# Mutating a nanobody against the toxin HigB

The nanobody covered a mostly helical patch on the mRNA interferase HigB from Pseudomonadota. Small and hydrophobic side chains made up much of this surface, with an arginine among them and loops along its edge.

Target sequence: MHVITHARITEASQKWPHAQSALDGWYRIIKANDPKDFAAMKALFPAVDKVGKFYVFDIGGNKIRLIAVVMYKAKKVYIRHVLTHKEYDNENWKEG

Starting nanobody: EVQLVESGGGLVQAGGSLRLSCVASGIDISNHALAWYRQPPGNERDWVATIIRVGTIYADSVKGRFTVSRDNAKNTLYLQMNSLEPEDTATYYCWDQNKAIWGQGTLVTVSS

Co-folded model of the target and the binder:
């Protein structure tokens, strides 16, 4: 799938340098595959969760949450937020 | 104690082959996303290959020459490296994507 955009990964890696490899790993897996639905996405990322329209990916041994909107027919993943688990638990991301 | 330990590195002539191993202890890696990275001397750490439950992914520079695999019974990740080139000279690291842990690395030197 095409990630919109890789710049979000680069920015998050600069903000959290210790998470760079985990973010890169997520990016490599998404880029190389074209899952057709949530079940196929969960086969790639067993810990992925769906909250309304949002997909919540667990990154860096549960330290980072990557929140995306997935357009399966278009083969696109839109990165909406990259948060710490604390920021994610505050639920402010649901308003944007 | 959770550890990843790489082995199998060494000196090899160009065109040669090596097989790297990464043995995990203290965790079960059987359903994890696992990767190999390499750090050439004086350079940044570069992605080489990833194995997930449903497939494998390779960097373009190693496609057709390197094969990643795992043996769940031995809790071990492998990298078979064929047709080695001097540009493959690096310290090779094992990475567990699920746990976000590195091995200590194994040095591969490819002489011309």
């Amino acid at each position: 799938m095409h990630v919109i955009t890789h710049a979000r990964i680069t920015e998050a890696s600069q903000k959290w340098p210790h998470a760079q490899s985990a973010l890169d790993g997520w990016y490599r897996i998404i880029k190389a595959n074209d899952p057709k639905d949530f079940a196929a996405m969960k086969a790639l990322f067993p810990a992925v969760d769906k909250v309304g329209k949002f997909y919540v990916f667990d990154i860096g041994g549960n330290k980072i949450r990557l929140i995306a909107v997935v357009m399966y027919k278009a083969k696109k993943v839109y990165i909406r937020h990259v948060l710490t688990h604390k920021e994610y638990d505050n639920e402010n991301w649901k308003e944007g | 104690e959770v550890q990843l330990v790489e082995s199998g590195g060494g000196l090899v002539q160009a065109g040669g082959s090596l097989r790297l191993s990464c043995v995990a202890s203290g965790i079960d890696i059987s359903n994890h996303a696992l990767a190999w990275y390499r750090q050439p001397p004086g350079n940044e750490r570069d992605w080489v290959a990833t194995i997930i439950r449903v497939g494998t992914i390779y960097a373009d520079s190693v496609k057709g020459r390197f094969t990643v695999s795992r043996d769940n019974a031995k809790n071990t990740l492998y990298l078979q490296m064929n047709s080695l080139e001097p540009e493959d000279t690096a310290t090779y690291y094992c990475w567990d994507q699920n746990k976000a842990i590195w091995g200590q690395g194994t040095l591969v030197t490819v002489s011309s």

All structures and binding effects here were computed rather than measured. Residues are numbered sequentially along each chain, not by an antibody scheme.

At the start, the nanobody's CDR2 loop lay over target I29, A32 and A43, and CDR3 met target S21, A22, G25 and G60. In its framework, Y37 hydrogen-bonded to target D24, W47 rested against target R28, and W102 against target S21. Each step mutated the best nanobody so far, called the reference.

## Step 1: R53Y/Q97L

In CDR2, R53 hydrogen-bonded to the backbone of target A43. In CDR3, Q97 did the same with target A22 while resting on A22 and G25. With R53Y/Q97L, the predicted complex seemed far more loosely bound. The variant could not be placed reliably on HigB. Leucine has no side-chain donor and tyrosine has a different reach from arginine, so both bonds may have been lost.

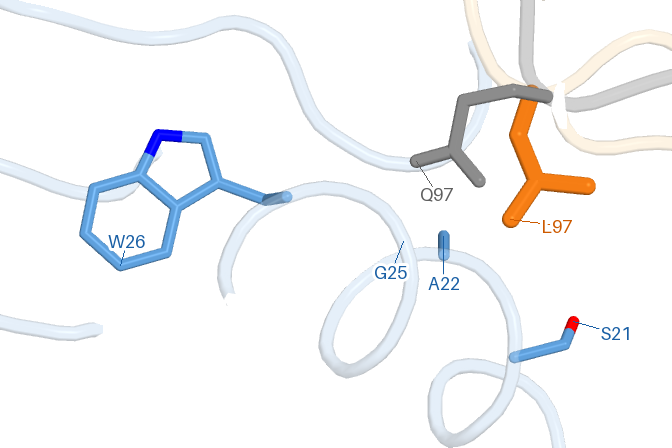
Q97L near target S21, A22, G25 and W26, with the old side chain gray, the new one orange and the target blue. Only one of the repeated predictions is pictured each time, with dashes for its possible hydrogen bonds; the text counts only contacts that most of the models share.

## Step 2: T50P/I52L

T50 and I52, both in CDR2, lay against target I29. Judged against the reference, the T50P/I52L variant's predicted hold was much looser. Its position on the target was uncertain. Proline removes a backbone donor and may have distorted the strand, though leucine's different branching could also have mattered.

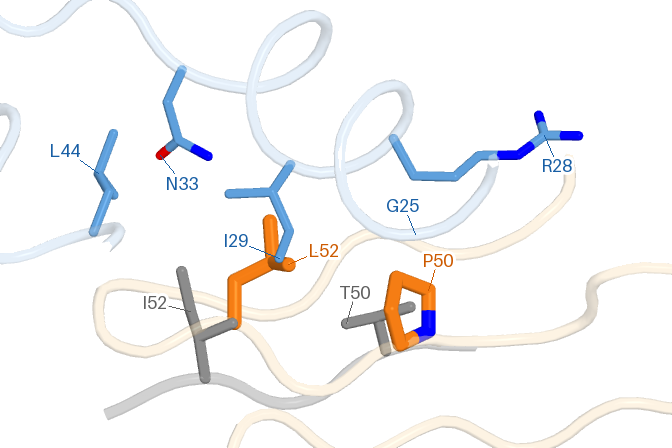
T50P/I52L, laid onto the reference pose, near target G25, R28, I29, N33 and L44.

## Step 3: A33S/I57K

A33 in CDR1 grazed target I29, while I57 in CDR2 covered target I29 and A32. With A33S/I57K in place, predicted binding fell sharply, and no dependable arrangement emerged. Both mutations brought polarity to a hydrophobic spot, and the lysine may also have been repelled by target R28.

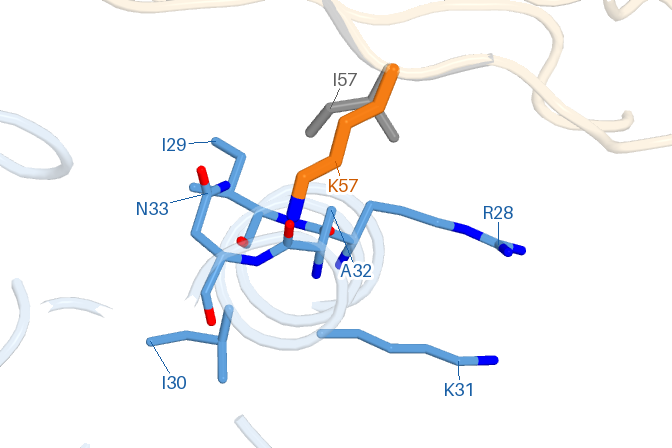
I57K, laid onto the reference pose, beside target R28, I29, A32 and N33.

## Step 4: H32N/I52T

H32 in CDR1 had no lasting contact with HigB, and I52 leaned on target I29. Put simply, H32N/I52T was predicted to make the nanobody stick more tightly. N32 stayed out of the interface, T52 still met target I29, and the nanobody's V54 gained contact with target L44. The smaller threonine may have let CDR2 settle closer, though N32 could have helped indirectly. This variant became the reference.

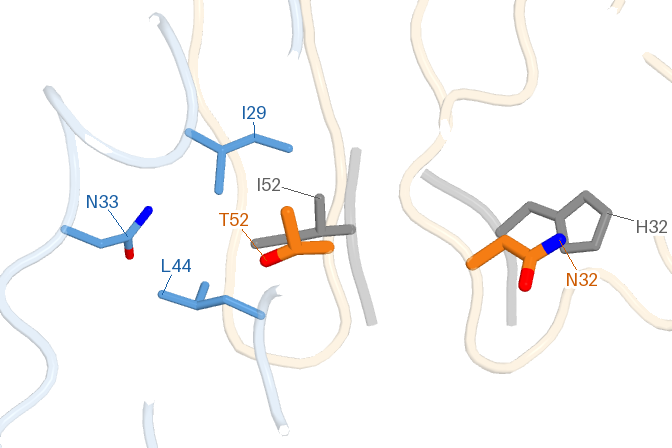
H32N/I52T with target I29, N33 and L44.

## Step 5: N31Q/K99T

N31 in CDR1 only brushed target P46, as K99 in CDR3 did target G61. The modeled complex suggested that N31Q/K99T left binding about unchanged. Both new residues remained peripheral, which probably explains the tolerance, although I57 lost contact with target I29 and Q97 no longer pressed against target A22. The reference was kept.

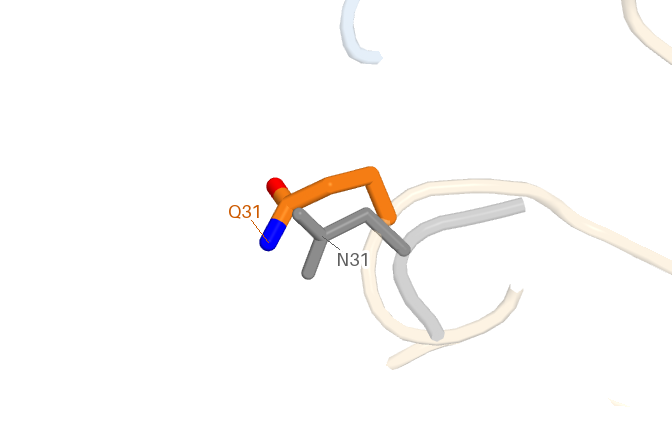
N31Q, with no target residue close enough to be drawn.

## Step 6: N31T/A100Q

N31 skimmed target P46, and A100 in CDR3 sat against target G60. With N31T/A100Q, the computed complex seemed much more loosely bound. T31 had no steady contact, while Q100 stayed against target G60 and added hydrogen bonds to the backbone of G60 and G61. The contacts do not explain the drop, a reminder that extra hydrogen bonds need not improve a design.

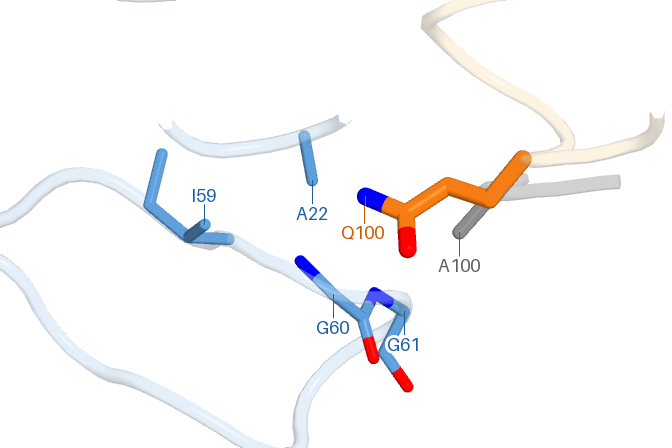
A100Q near target A22, I59, G60 and G61.

## Step 7: N31F/W95T

N31 lay at the fringe by target P46, whereas W95 in CDR3 covered target S21 and A22. Against the reference, the N31F/W95T variant's predicted grip was far weaker, with no trustworthy placement. Small helix residues leave room for a broad ring to lie close, and threonine probably could not fill that space. The phenylalanine may have contributed too.

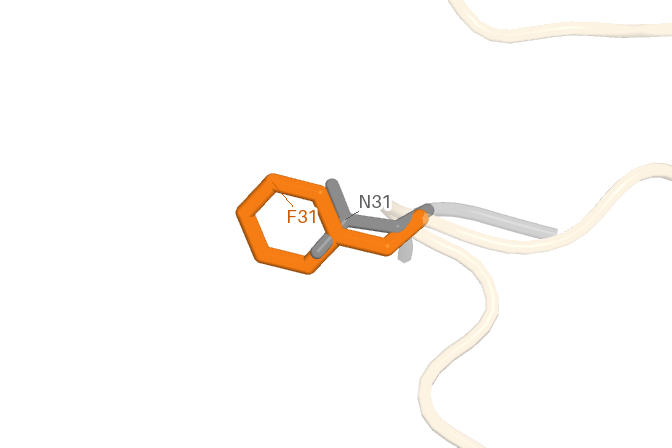
N31F, laid onto the reference pose, with no target residue near enough to be drawn.

## Step 8: I57E/A100V

I57 rested on target I29 and A32, and A100 on target G60. With I57E/A100V in place, predicted binding dropped steeply, and the nanobody found no convincing position. Charges of both signs at 57 had now fared badly, consistent with a need for a hydrophobic side chain, though neither was tested alone. Valine may also have crowded the glycine loop.

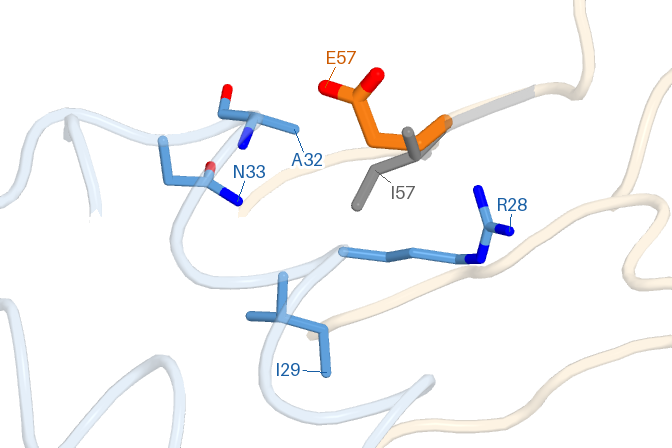
I57E, laid onto the reference pose, near target R28, I29, A32 and N33.

## Step 9: Q97T/A100D

Q97 hydrogen-bonded to the backbone of target A22, and A100 touched target G60. In short, Q97T/A100D was expected to make the nanobody stick far less tightly. The geometry of the complex was unresolved. Threonine was probably too short to replace glutamine, and aspartate may have put a charge against backbone carbonyls.

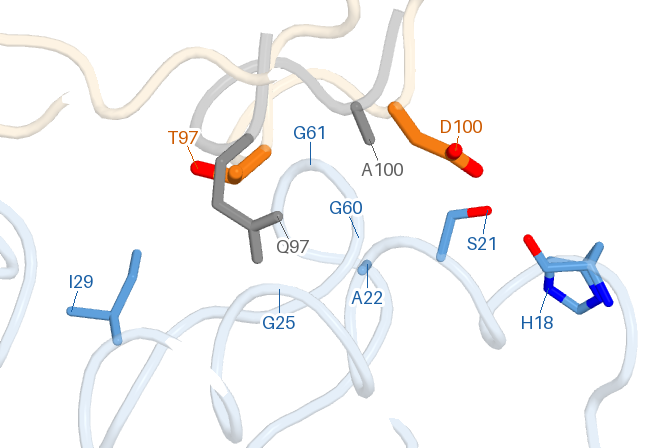
Q97T/A100D, laid onto the reference pose, near target S21, A22, G25, G60 and G61.

## Step 10: N31R/A33V

These CDR1 residues made only glancing contacts, N31 with target P46 and A33 with target I29. Modeling suggested that N31R/A33V greatly loosened binding, leaving no reliable pose. Such light contacts hardly explain the loss. One possibility is that position 33 had little room for a branched side chain.

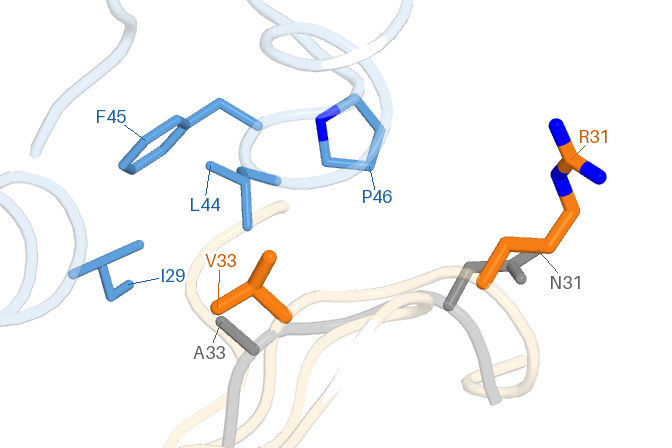
N31R/A33V with target I29, L44, F45 and P46.

## Step 11: A33V/T52V

A33 and T52 both faced target I29, the alanine only just reaching it. With A33V/T52V, the predicted complex again seemed far looser, and its arrangement was uncertain. Valine is about the size of threonine, and the larger isoleucine had been accommodated at 52. Suspicion therefore fell on A33V, shared with step 10, although the lost hydroxyl could also have mattered.

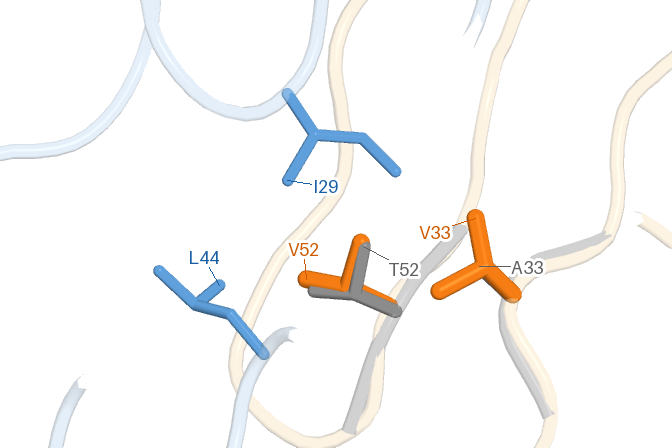
A33V/T52V, laid onto the reference pose, near target I29 and L44.

## Step 12: T52L/K99T/A100H

T52 contacted target I29, K99 grazed target G61, and A100 met target G60. Compared with the reference, the T52L/K99T/A100H variant's computed hold was much weaker, with no credible placement. K99T had been tolerated in step 5, so a poorly fitting leucine or a bulky histidine was the likelier cause.

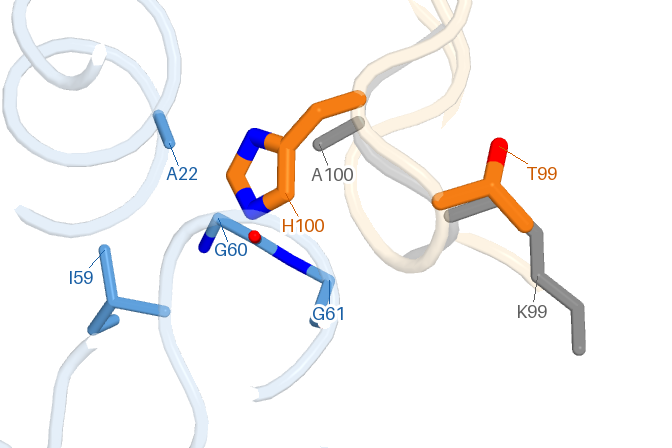
K99T/A100H, laid onto the reference pose, near target A22, I59, G60 and G61.

## Step 13: T50D/A100S

T50 lay against target I29, and A100 against target G60. With T50D/A100S in place, predicted binding rose. D50 formed a salt bridge with target R28, and the nanobody's Y37 gained a hydrogen bond to the same arginine. S100 kept the G60 contact and hydrogen-bonded to the backbone of target G61. Pairing the arginine's charge plausibly helped, though the serine may have shared the credit. This variant became the reference.

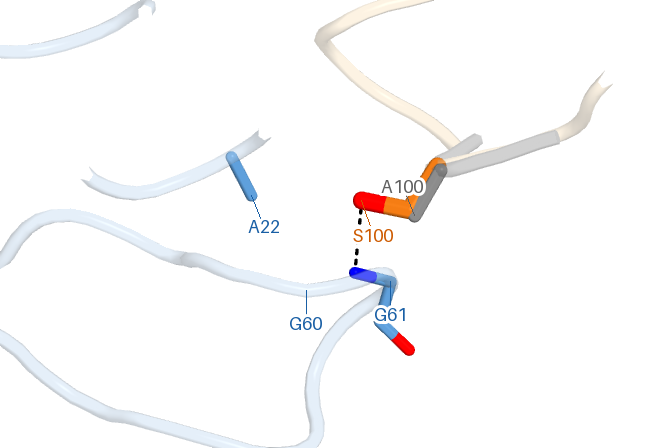
A100S near target A22, G60 and G61.

## Step 14: D50G/W95L/S100F

D50 paired with target R28, W95 covered target S21 and A22, and S100 engaged target G60 and G61. Simply put, D50G/W95L/S100F was predicted to make the nanobody stick much less tightly. No clear pose remained. Removing the charge, shrinking the tryptophan and forcing a ring against the glycine loop could each have been responsible.

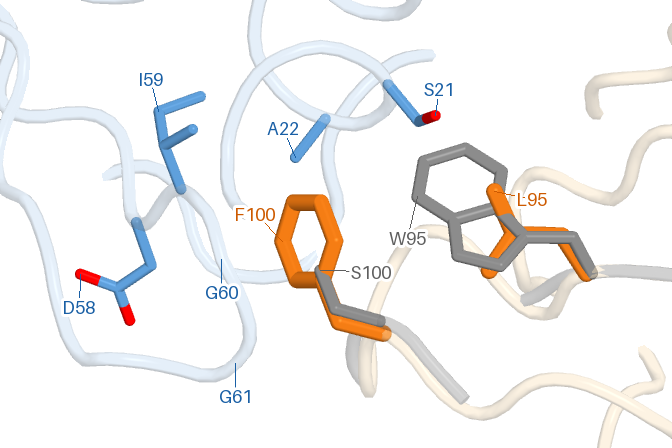
W95L/S100F, laid onto the reference pose, near target S21, A22, G60 and G61.

## Step 15: D50T/R53W/Q97N

D50 bridged to target R28, R53 rested on target A43, and Q97 bonded to the backbone of target A22 while touching G25. The model suggested that D50T/R53W/Q97N loosened binding greatly, and it could not position the variant with confidence. Threonine cannot form the salt bridge, tryptophan may have fitted poorly, and asparagine, one carbon shorter than glutamine, may have fallen short of the helix.

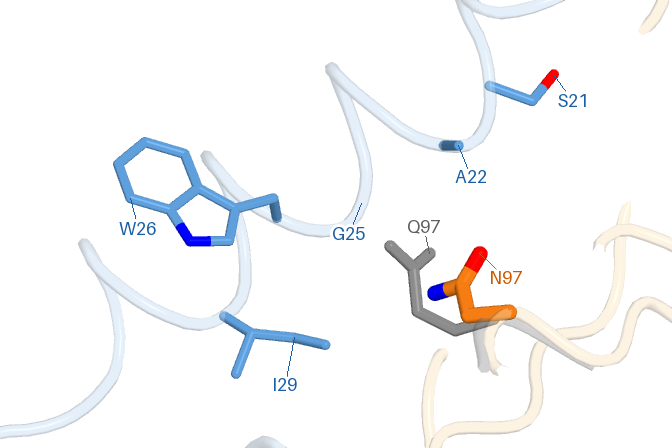
Q97N, laid onto the reference pose, near target S21, A22, G25, W26 and I29.

## Step 16: N31P/N98D/S100A

N31 and CDR3's N98 both skimmed target P46, N98 also brushing G61. S100 touched target G60 and bonded to the backbone of G61. With N31P/N98D/S100A, the predicted complex seemed more tightly bound. P31 and D98 both settled against target P46, and R53 hydrogen-bonded to the backbone of target K42 and A43. A100 kept only the G60 contact, so the serine's bond appeared dispensable. A closer fit around P46 may explain the gain, and this variant became the reference.

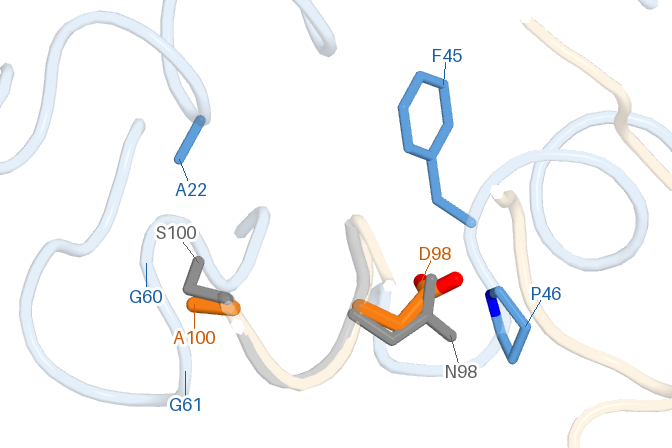
N98D/S100A near target A22, F45, P46, G60 and G61.

## Step 17: D50T/D98N

D50 formed the salt bridge with target R28, and D98 lay against target P46. Judged against the reference, the D50T/D98N variant's predicted hold was far looser. T50 returned to target I29, Y37 switched from target R28 back to D24, and N98 only grazed target P46 and G61. The two aspartates therefore seemed important as a pair, though their separate shares were unknown.

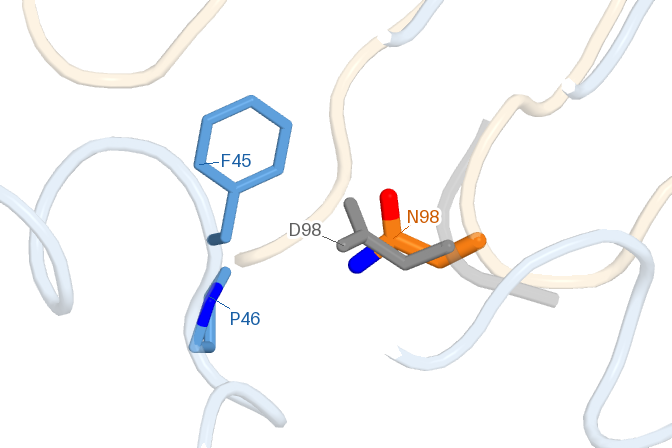
D98N beside target F45 and P46.

## What HigB wants from a binder

The best design came from step 16. It differed from the start by N31P/H32N/T50D/I52T/N98D and was predicted to bind far better, with a confidently modeled interface.

Final nanobody: EVQLVESGGGLVQAGGSLRLSCVASGIDISPNALAWYRQPPGNERDWVADITRVGTIYADSVKGRFTVSRDNAKNTLYLQMNSLEPEDTATYYCWDQDKAIWGQGTLVTVSS

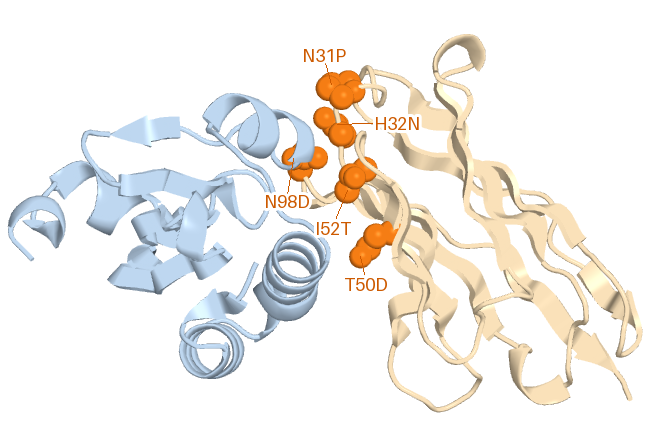
The final complex, with HigB pale blue, the nanobody pale orange and side chains that differ from the start as orange spheres.

The predictions favor surrounding target R28 with an acid at binder position 50, a hydrogen-bonding Y37 and the ring of W47. They favor compact T52 and hydrophobic V54 and I57 over target I29, A32 and L44. Target S21 and A22 suit the broad rings of W95 and W102. Exposed target backbone suits long donors, with Q97 reaching A22 and R53 reaching K42 and A43. In the loops, P31 and D98 fit against target P46, and alanine or serine at 100 fits against target G60.

The predictions disfavor anything larger than serine at 100, replacing A33, proline at 50, charge at 57, aromatics at 53, shorter side chains at 95 or 97, and giving up the two aspartates. Every mutation was tested alongside others, so these preferences remain inferences about individual positions.